# Mutations in a minibinder against a mycobacterial oxidoreductase

The target was a nitroreductase family deazaflavin-dependent oxidoreductase from Mycobacteriaceae.

Target sequence: MAIIEHTGRKSGKSYQTPVVAFVVGGTLSEVLNYGTKSDWVRNVESAGSAPVVHQGKRYELTSPRILPLDSAEPPPAVRVIRGPTRSALHATLTPP

Starting binder sequence: MEDYEKVYDKKMEAAREYLESAGVTDVTDEEIEEEAERRQGRVVRSQLEKYREAEDEEDRRNFYDSYMQALGDSFNLAAIALYAEQ

Modelled complex:
């Protein structure tokens, strides 16, 4: 499990969204179970980066993109279980 | 409400399709739901509680969206875990 910290686009408030993401090869991929219009997704896209806490360590999520689940870039495991949408958030995860 | 049922129904169906494609065909909906609760029930409830306590509209949207994300994740984990138990 990872915690994505993100900032409200209107208020500047800090939020935390827990996700069960695939972390492979310096990337983070999260199936978008509630779709691409979720506020946490929009907040991360708008900022272009986000702090992530994973296994008690802080990382920086960068270059976030919304990709179809069947794209080549996300790990194949992401495609195994589909959500209400067929999209994932895919990004680079940089160590501190 | 309607969004919850849509997410729940779609994620349950996806979990079942995954398990069936892997040869796991005798798992009930109740067993899938129990595994999802075991794996992520505390996280899902935490987000729901934050949504219920929030008065600010932006807070409510953020916590509800996080709640629905966590709900879907719980079914993803349940399917993977039940397959691994075979």
């Amino acid at each position: 499990m990872a915690i994505i910290e993100h900032t409200g686009r209107k208020s500047g408030k800090s939020y935390q969204t827990p996700v069960v993401a695939f972390v492979v090869g310096g990337t983070l991929s999260e199936v978008l179970n509630y779709g691409t219009k979720s506020d946490w997704v929009r907040n991360v896209e708008s900022a272009g980066s986000a702090p992530v806490v994973h296994q008690g360590k802080r990382y920086e999520l960068t270059s976030p993109r919304i990709l179809p689940l069947d794209s080549a870039e996300p790990p194949p495991a992401v495609r195994v279980i589909r959500g209400p949408t067929r999209s994932a958030l895919h990004a680079t995860l940089t160590p501190p | 409400m309607e969004d919850y049922e849509k997410v729940y129904d779609k994620k349950m169906e996806a979990a079942r399709e995954y398990l069936e494609s892997a040869g796991v065909t005798d798992v009930t909906d109740e067993e899938i739901e129990e595994e999802a609760e075991r794996r992520q029930g505390r996280v899902v409830r935490s987000q729901l509680e934050k949504y219920r306590e929030a008065e600010d509209e932006e807070d409510r949207r953020n916590f509800y969206d996080s709640y629905m994300q966590a709900l879907g994740d719980s079914f993803n984990l349940a399917a993977i875990a039940l397959y691994a138990e075979q």

Nothing was measured in a laboratory: the structures and the effects of the mutations were all computer predictions.

## K10M, K11H, D56F and Q69P

The first candidate combined K10M, K11H, D56F and Q69P. Predicted binding was far weaker, and the starting design remained the current lead. No reliable pose emerged, so only the original contacts offered clues. In the binder's third helix, Gln69 had hydrogen-bonded to target Glu30 and the backbone of Val31 and Asn33. Proline cannot supply these side-chain bonds and tends to disrupt helices. However, binder Lys10, Lys11 and Asp56 had also contacted the target, so the cause could not be isolated.

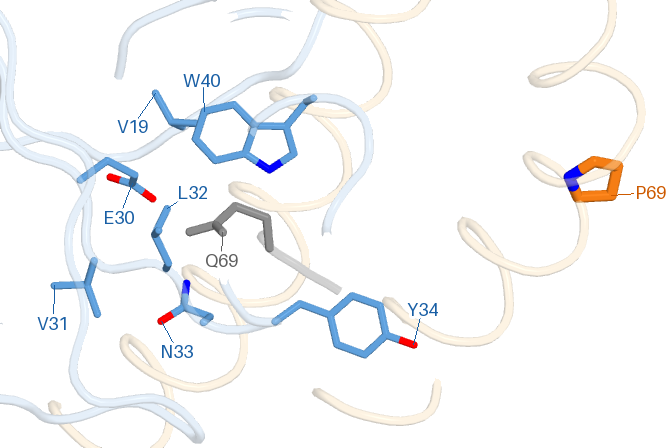
Q69P laid onto the earlier pose near target Glu30, Val31, Asn33 and Trp40, with the old side chain gray, the new one orange and target residues blue. In every panel, a dashed line is a polar contact in that particular model; a bond that most other predictions lack is treated as absent in the text.

## Y18K

With Y18K, in the first helix, the modelled interface deteriorated, and the mutation was dropped. Tyrosine had rested against target Val80 and Ile81, whereas lysine reached only Val80. Binder Asp3 and Val7 also lost contact with target Tyr34. A broad ring probably covered this nonpolar patch better than a thin, charged chain.

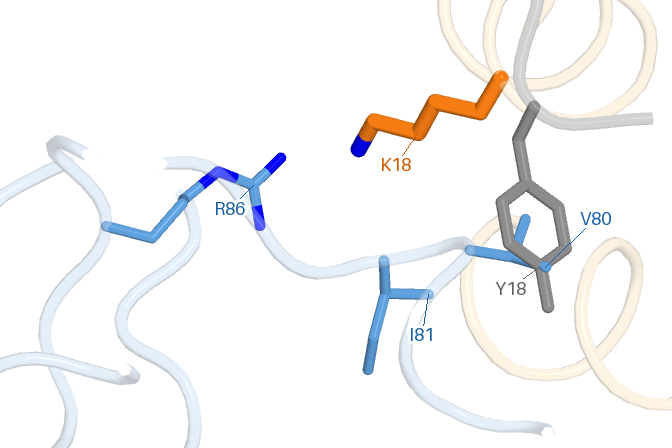
Y18K near target Val80, Ile81 and Arg86, with the old binder laid onto the new pose.

## K11F, Q47Y, E58L and N76D

Together, K11F, Q47Y, E58L and N76D gave weaker predicted binding and were not kept. Binder Tyr47 added a hydrogen bond to the backbone of target Gln16, but the other positions lost theirs: Phe11 to target Asn33 and the Arg82 backbone, Leu58 to Ser11, and Asp76 to Asn33. These polar losses may have outweighed the gain.

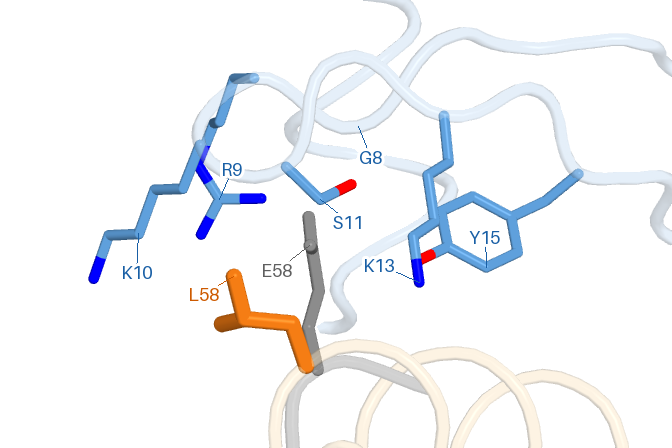
E58L beside target Lys10, Ser11 and Tyr15.

## A14D, D56M, N62V and L77T

The modelled interface deteriorated sharply under A14D, D56M, N62V and L77T, leaving the current lead unchanged. The candidate could not be placed with confidence. It lacked the loop aspartate that had paired with target Lys13 and the asparagine that had bonded to target Asn43. It also put a charge where binder Ala14 had grazed target Ile81, and a polar group where Leu77 had met target Val20. Any of these could have contributed.

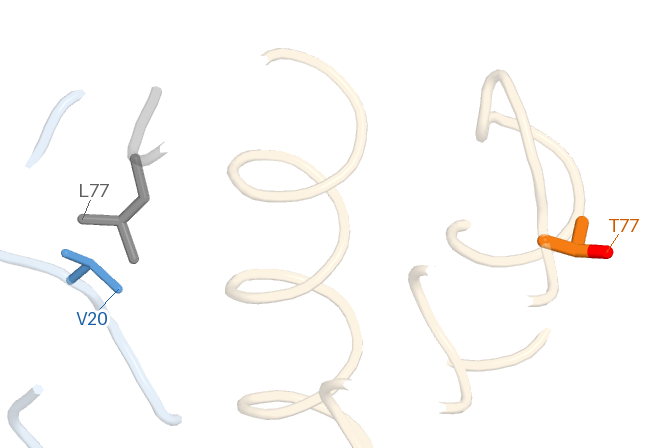
L77T laid onto the earlier pose beside target Val20.

## K11R, D56P, E58S and F63Y

A candidate carrying K11R, D56P, E58S and F63Y was predicted to bind much more weakly and was discarded. Its pose was again uncertain. Binder Asp56 had formed a salt bridge with target Lys13, while Glu58 and Phe63 had flanked target Tyr15. Altering all of these at once may have undermined that end of the interface, though a role for Arg11 could not be excluded.

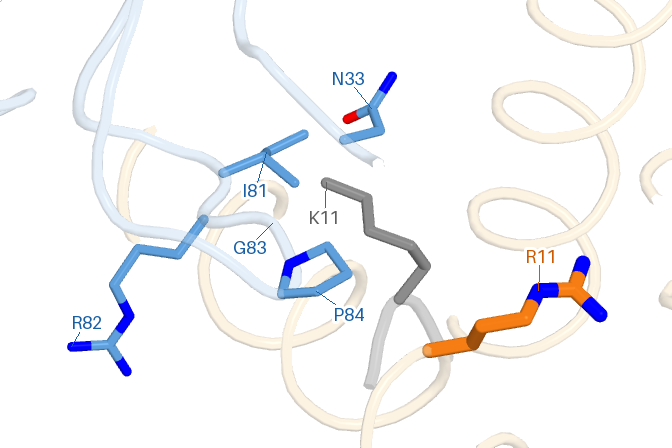
K11R laid onto the earlier pose near target Asn33, Arg82 and Pro84.

## L77V

L77V, in the third helix, made predicted binding stronger, and this candidate became the current lead. Valine only brushed target Val20, against which leucine had sat, but binder Ile80 gained contact with target Phe22. Binder Lys11 lost its bond to the target's Arg82 backbone. A shorter side chain that was still nonpolar may have let the helix settle closer to Phe22.

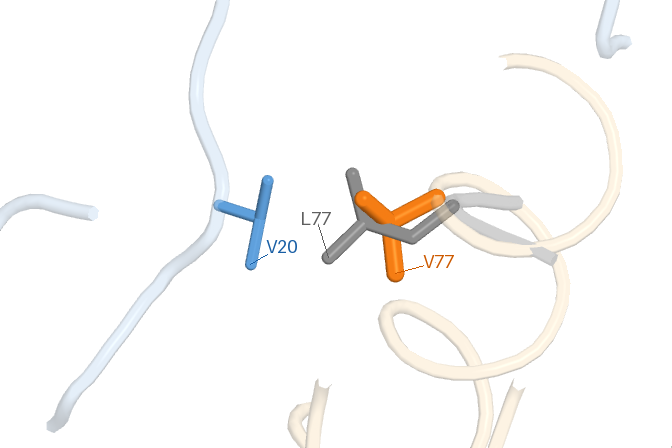
L77V beside target Val20.

## Q47A, E58L, R61N and F63P

Introducing Q47A, E58L, R61N and F63P left predicted binding far weaker, and none was retained. The model found no dependable arrangement. Previously, binder Gln47 had touched target Pro18, Glu58 had bonded to Ser11, Arg61 had formed a salt bridge with Asp39, and Phe63 had met Tyr15. Besides changing these side chains, the candidate placed a proline in the main binding helix, which may have distorted it.

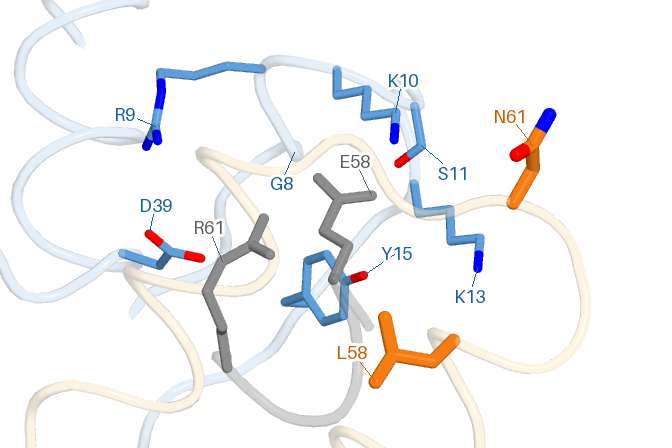
E58L and R61N laid onto the earlier pose near target Ser11, Tyr15 and Asp39.

## D65H

D65H alone caused the modelled interface to deteriorate, so the current lead stood. In the third helix, histidine preserved the contacts with target Tyr34 and Ser38 and the bond to the Asp39 backbone, while removing a negative charge close to Asp39. Those local changes did not explain the result. Elsewhere, binder Val7 left target Tyr34 and binder Asn62 lost its bond to target Asn43, perhaps reflecting a shift in fit.

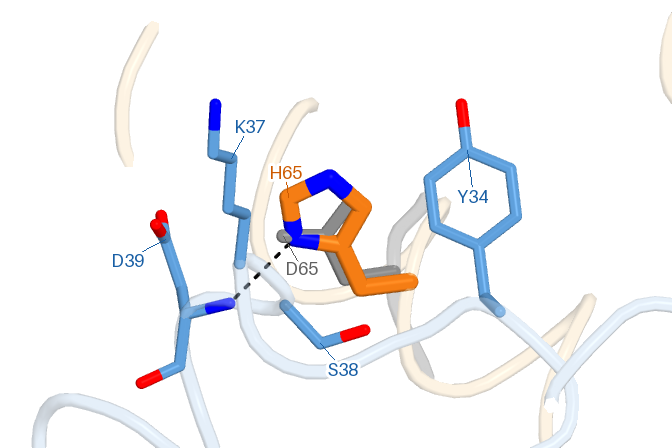
D65H among target Tyr34, Lys37, Ser38 and Asp39.

## K10A, K11M, D65H and I80M

When K10A, K11M, D65H and I80M were combined, the modelled interface improved, and all four passed into the current lead. Binder Met11 exchanged a hydrogen bond to target Asn33 for close contact with Asn33 and Pro84, and Ala10 lightly touched Pro84. Binder Met80 spanned target Phe22 and Ile81, where isoleucine had by then reached only Phe22. His65 made the same contacts as in the previous candidate, and binder Glu17 gained a salt bridge with target Arg86.

Flexible methionines plausibly suited these largely nonpolar surfaces, and removing the lysines may have eased the approach to the target's arginines. No single mutation could be credited, but the penalty of D65H was evidently offset or dependent on context.

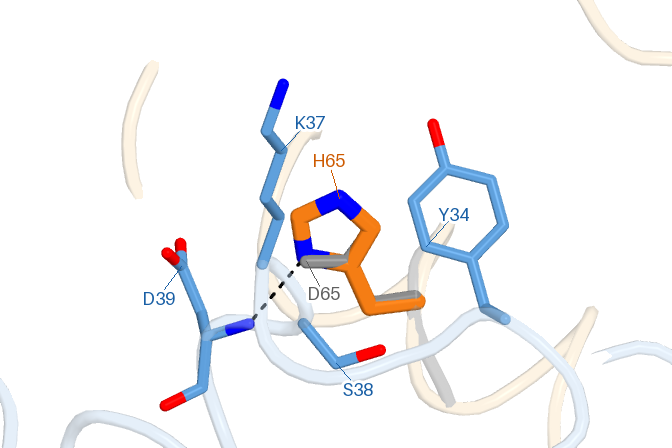
D65H beside target Tyr34, Ser38 and Asp39.

## M68F

Predicted binding was weaker after M68F, which was not adopted. Both side chains lay against target Tyr34 from the third helix, but with phenylalanine, binder Asp3 lost its hold on that tyrosine and binder Asn76 its bond to target Asn33. The rigid ring may have fitted less easily among the residues surrounding Tyr34.

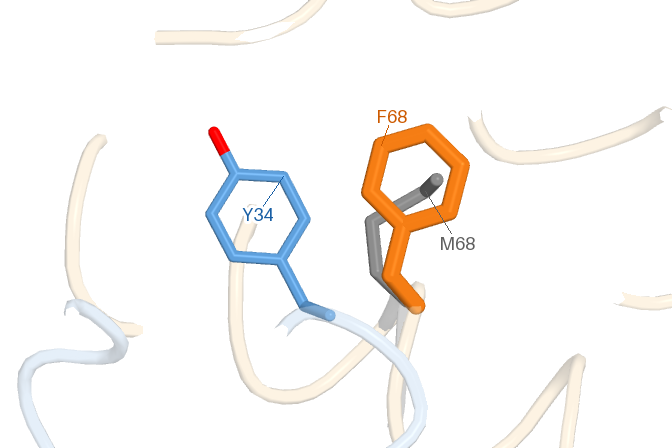
M68F beside target Tyr34.

## V43I, Q47R, N62H and H65D

The set V43I, Q47R, N62H and H65D produced a deterioration in the modelled interface and was set aside. Binder Ile43 lost contact with target Pro18, although Arg47 maintained its own. His62 bonded to the backbone of target Gln16 instead of to Asp39 and Asn43, and Asp65 returned an acid to the neighbourhood of Asp39. Binder Arg61 also lost its salt bridge there, suggesting that poorer engagement of target Asp39 contributed.

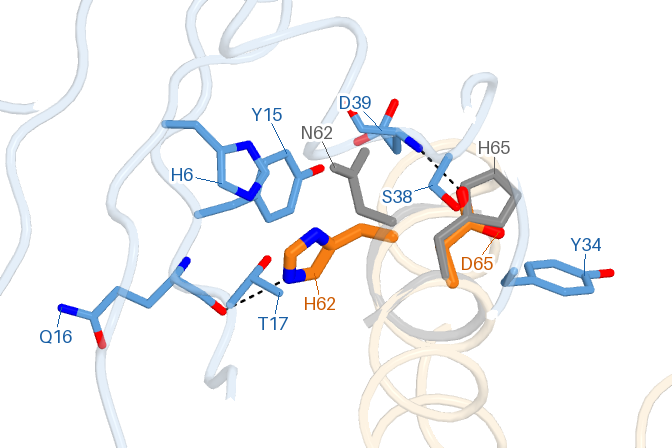
N62H and H65D near target Tyr15, Gln16, Tyr34 and Asp39.

## M80L

M80L led to weaker predicted binding, so methionine stayed. From the far end of the third helix, leucine reached target Phe22 but not Ile81. The Glu17 salt bridge to target Arg86 and the Tyr64 contact with target Tyr34 also disappeared. Methionine's longer, unbranched chain seemed better able to span the patch than either leucine or isoleucine.

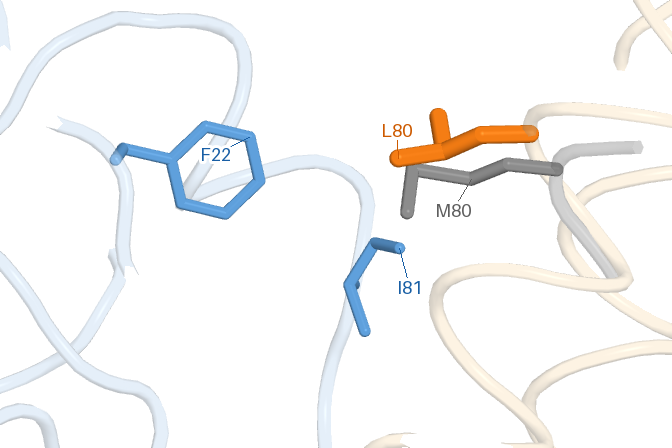
M80L beside target Phe22 and Ile81.

## D73P

With D73P the modelled interface deteriorated greatly, and the current lead was retained. Proline still touched target Val20 but lost the aspartate's hydrogen bonds to the Val20 backbone and Asn33. New contacts from the first helix did not compensate, nor did removing a like charge near target Glu30. Both the missing bonds and strain from a proline within the third helix were plausible causes.

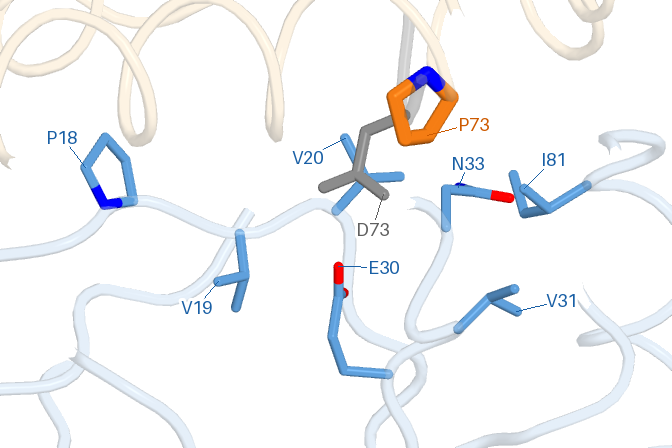
D73P near target Val20, Glu30 and Asn33.

## M11F, Q47E, H65E and Q69E

The candidate with M11F, Q47E, H65E and Q69E had weaker predicted binding and went no further. Binder Phe11 lost target Pro84, while Glu47 still met Pro18. Glu65 and Glu69 made new hydrogen bonds to the target backbone, but sat near target Asp39 and Glu30 respectively, and the former Gln69 bond to Glu30 was gone. Repulsion between acids may have outweighed the added bonds.

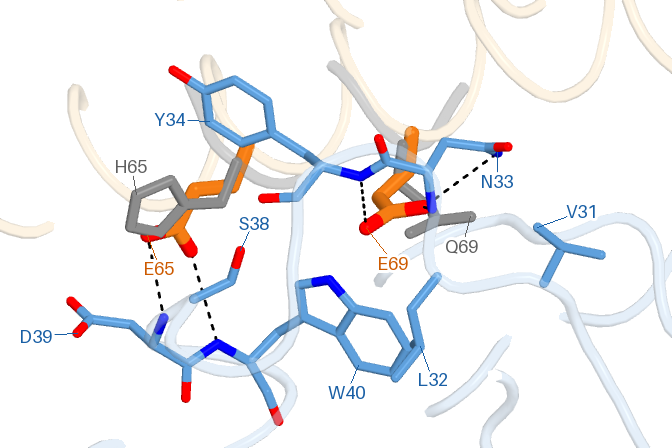
Q69E and H65E near target Asn33, Tyr34, Asp39 and Trp40.

## A14V

The modelled interface deteriorated with A14V, and alanine was kept. In the current lead, this first-helix residue nestled against target Gly83 and Pro84. Valine touched Ile81 instead, and binder Glu17 lost its salt bridge to target Arg86. The branched side chain probably hindered close approach to this target loop.

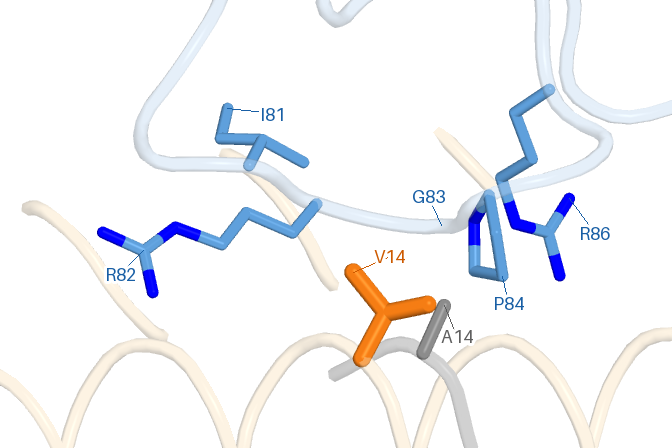
A14V beside target Ile81, Gly83, Pro84 and Arg86.

## D59E

D59E, near the start of the third helix, was predicted to bind more weakly and was not carried forward. Glutamate preserved the salt bridge to target Lys13 but merely leaned against Tyr15, whose hydrogen bond passed to binder Glu58. The Glu17 link to target Arg86 was again absent. The shorter aspartate may have matched the spacing of Lys13 and Tyr15 better.

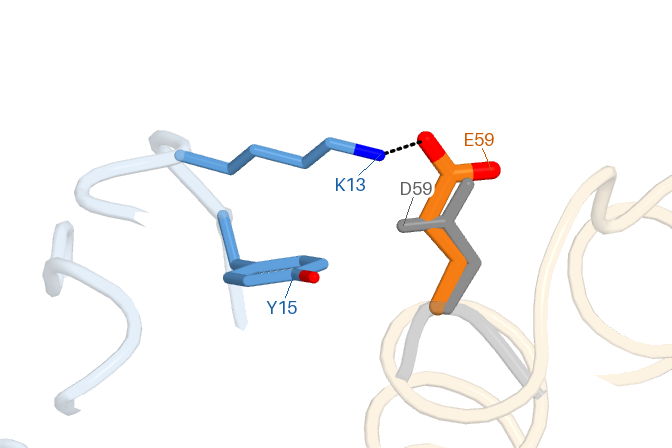
D59E beside target Lys13 and Tyr15.

## The final design and the target's preferences

The best design carried K10A, K11M, D65H, L77V and I80M. Its interface was modelled with confidence, and its predicted binding was far stronger than that of the starting design.

Final binder sequence: MEDYEKVYDAMMEAAREYLESAGVTDVTDEEIEEEAERRQGRVVRSQLEKYREAEDEEDRRNFYHSYMQALGDSFNVAAMALYAEQ

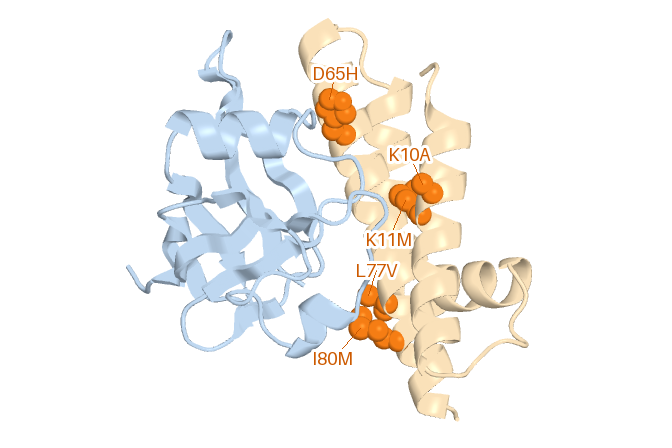
The final complex, with the target pale blue, the binder pale orange and side chains that differ from the start as orange spheres.

The predictions favored an unbroken third helix with polar anchors along much of its length. Binder Asp59, with loop residue Asp56, met target Lys13, while Arg61 and Asn62 engaged target Asp39. Gln69 and Asp73 bonded to the target backbone and Asn33. Support was clearest for aspartate at 59 and 73, since the other anchors were changed only in groups.

Around these anchors, the predictions favored nonpolar side chains of suitable shape: small alanine at binder position 14 against target Gly83 and Pro84, tyrosine at 18 over Val80 and Ile81, compact valine at 77 beside Val20, and flexible methionine at 68 against Tyr34 and at 80 across Phe22 and Ile81. Ala10, Met11 and His65 helped only as part of a combination.

The predictions argued against proline in the third helix, extra bulk at binder positions 14 and 68, and lysine at 18. More tentatively, they disfavored new acids facing target Glu30 and Asp39, and the loss of the acid facing target Lys13 from binder position 56.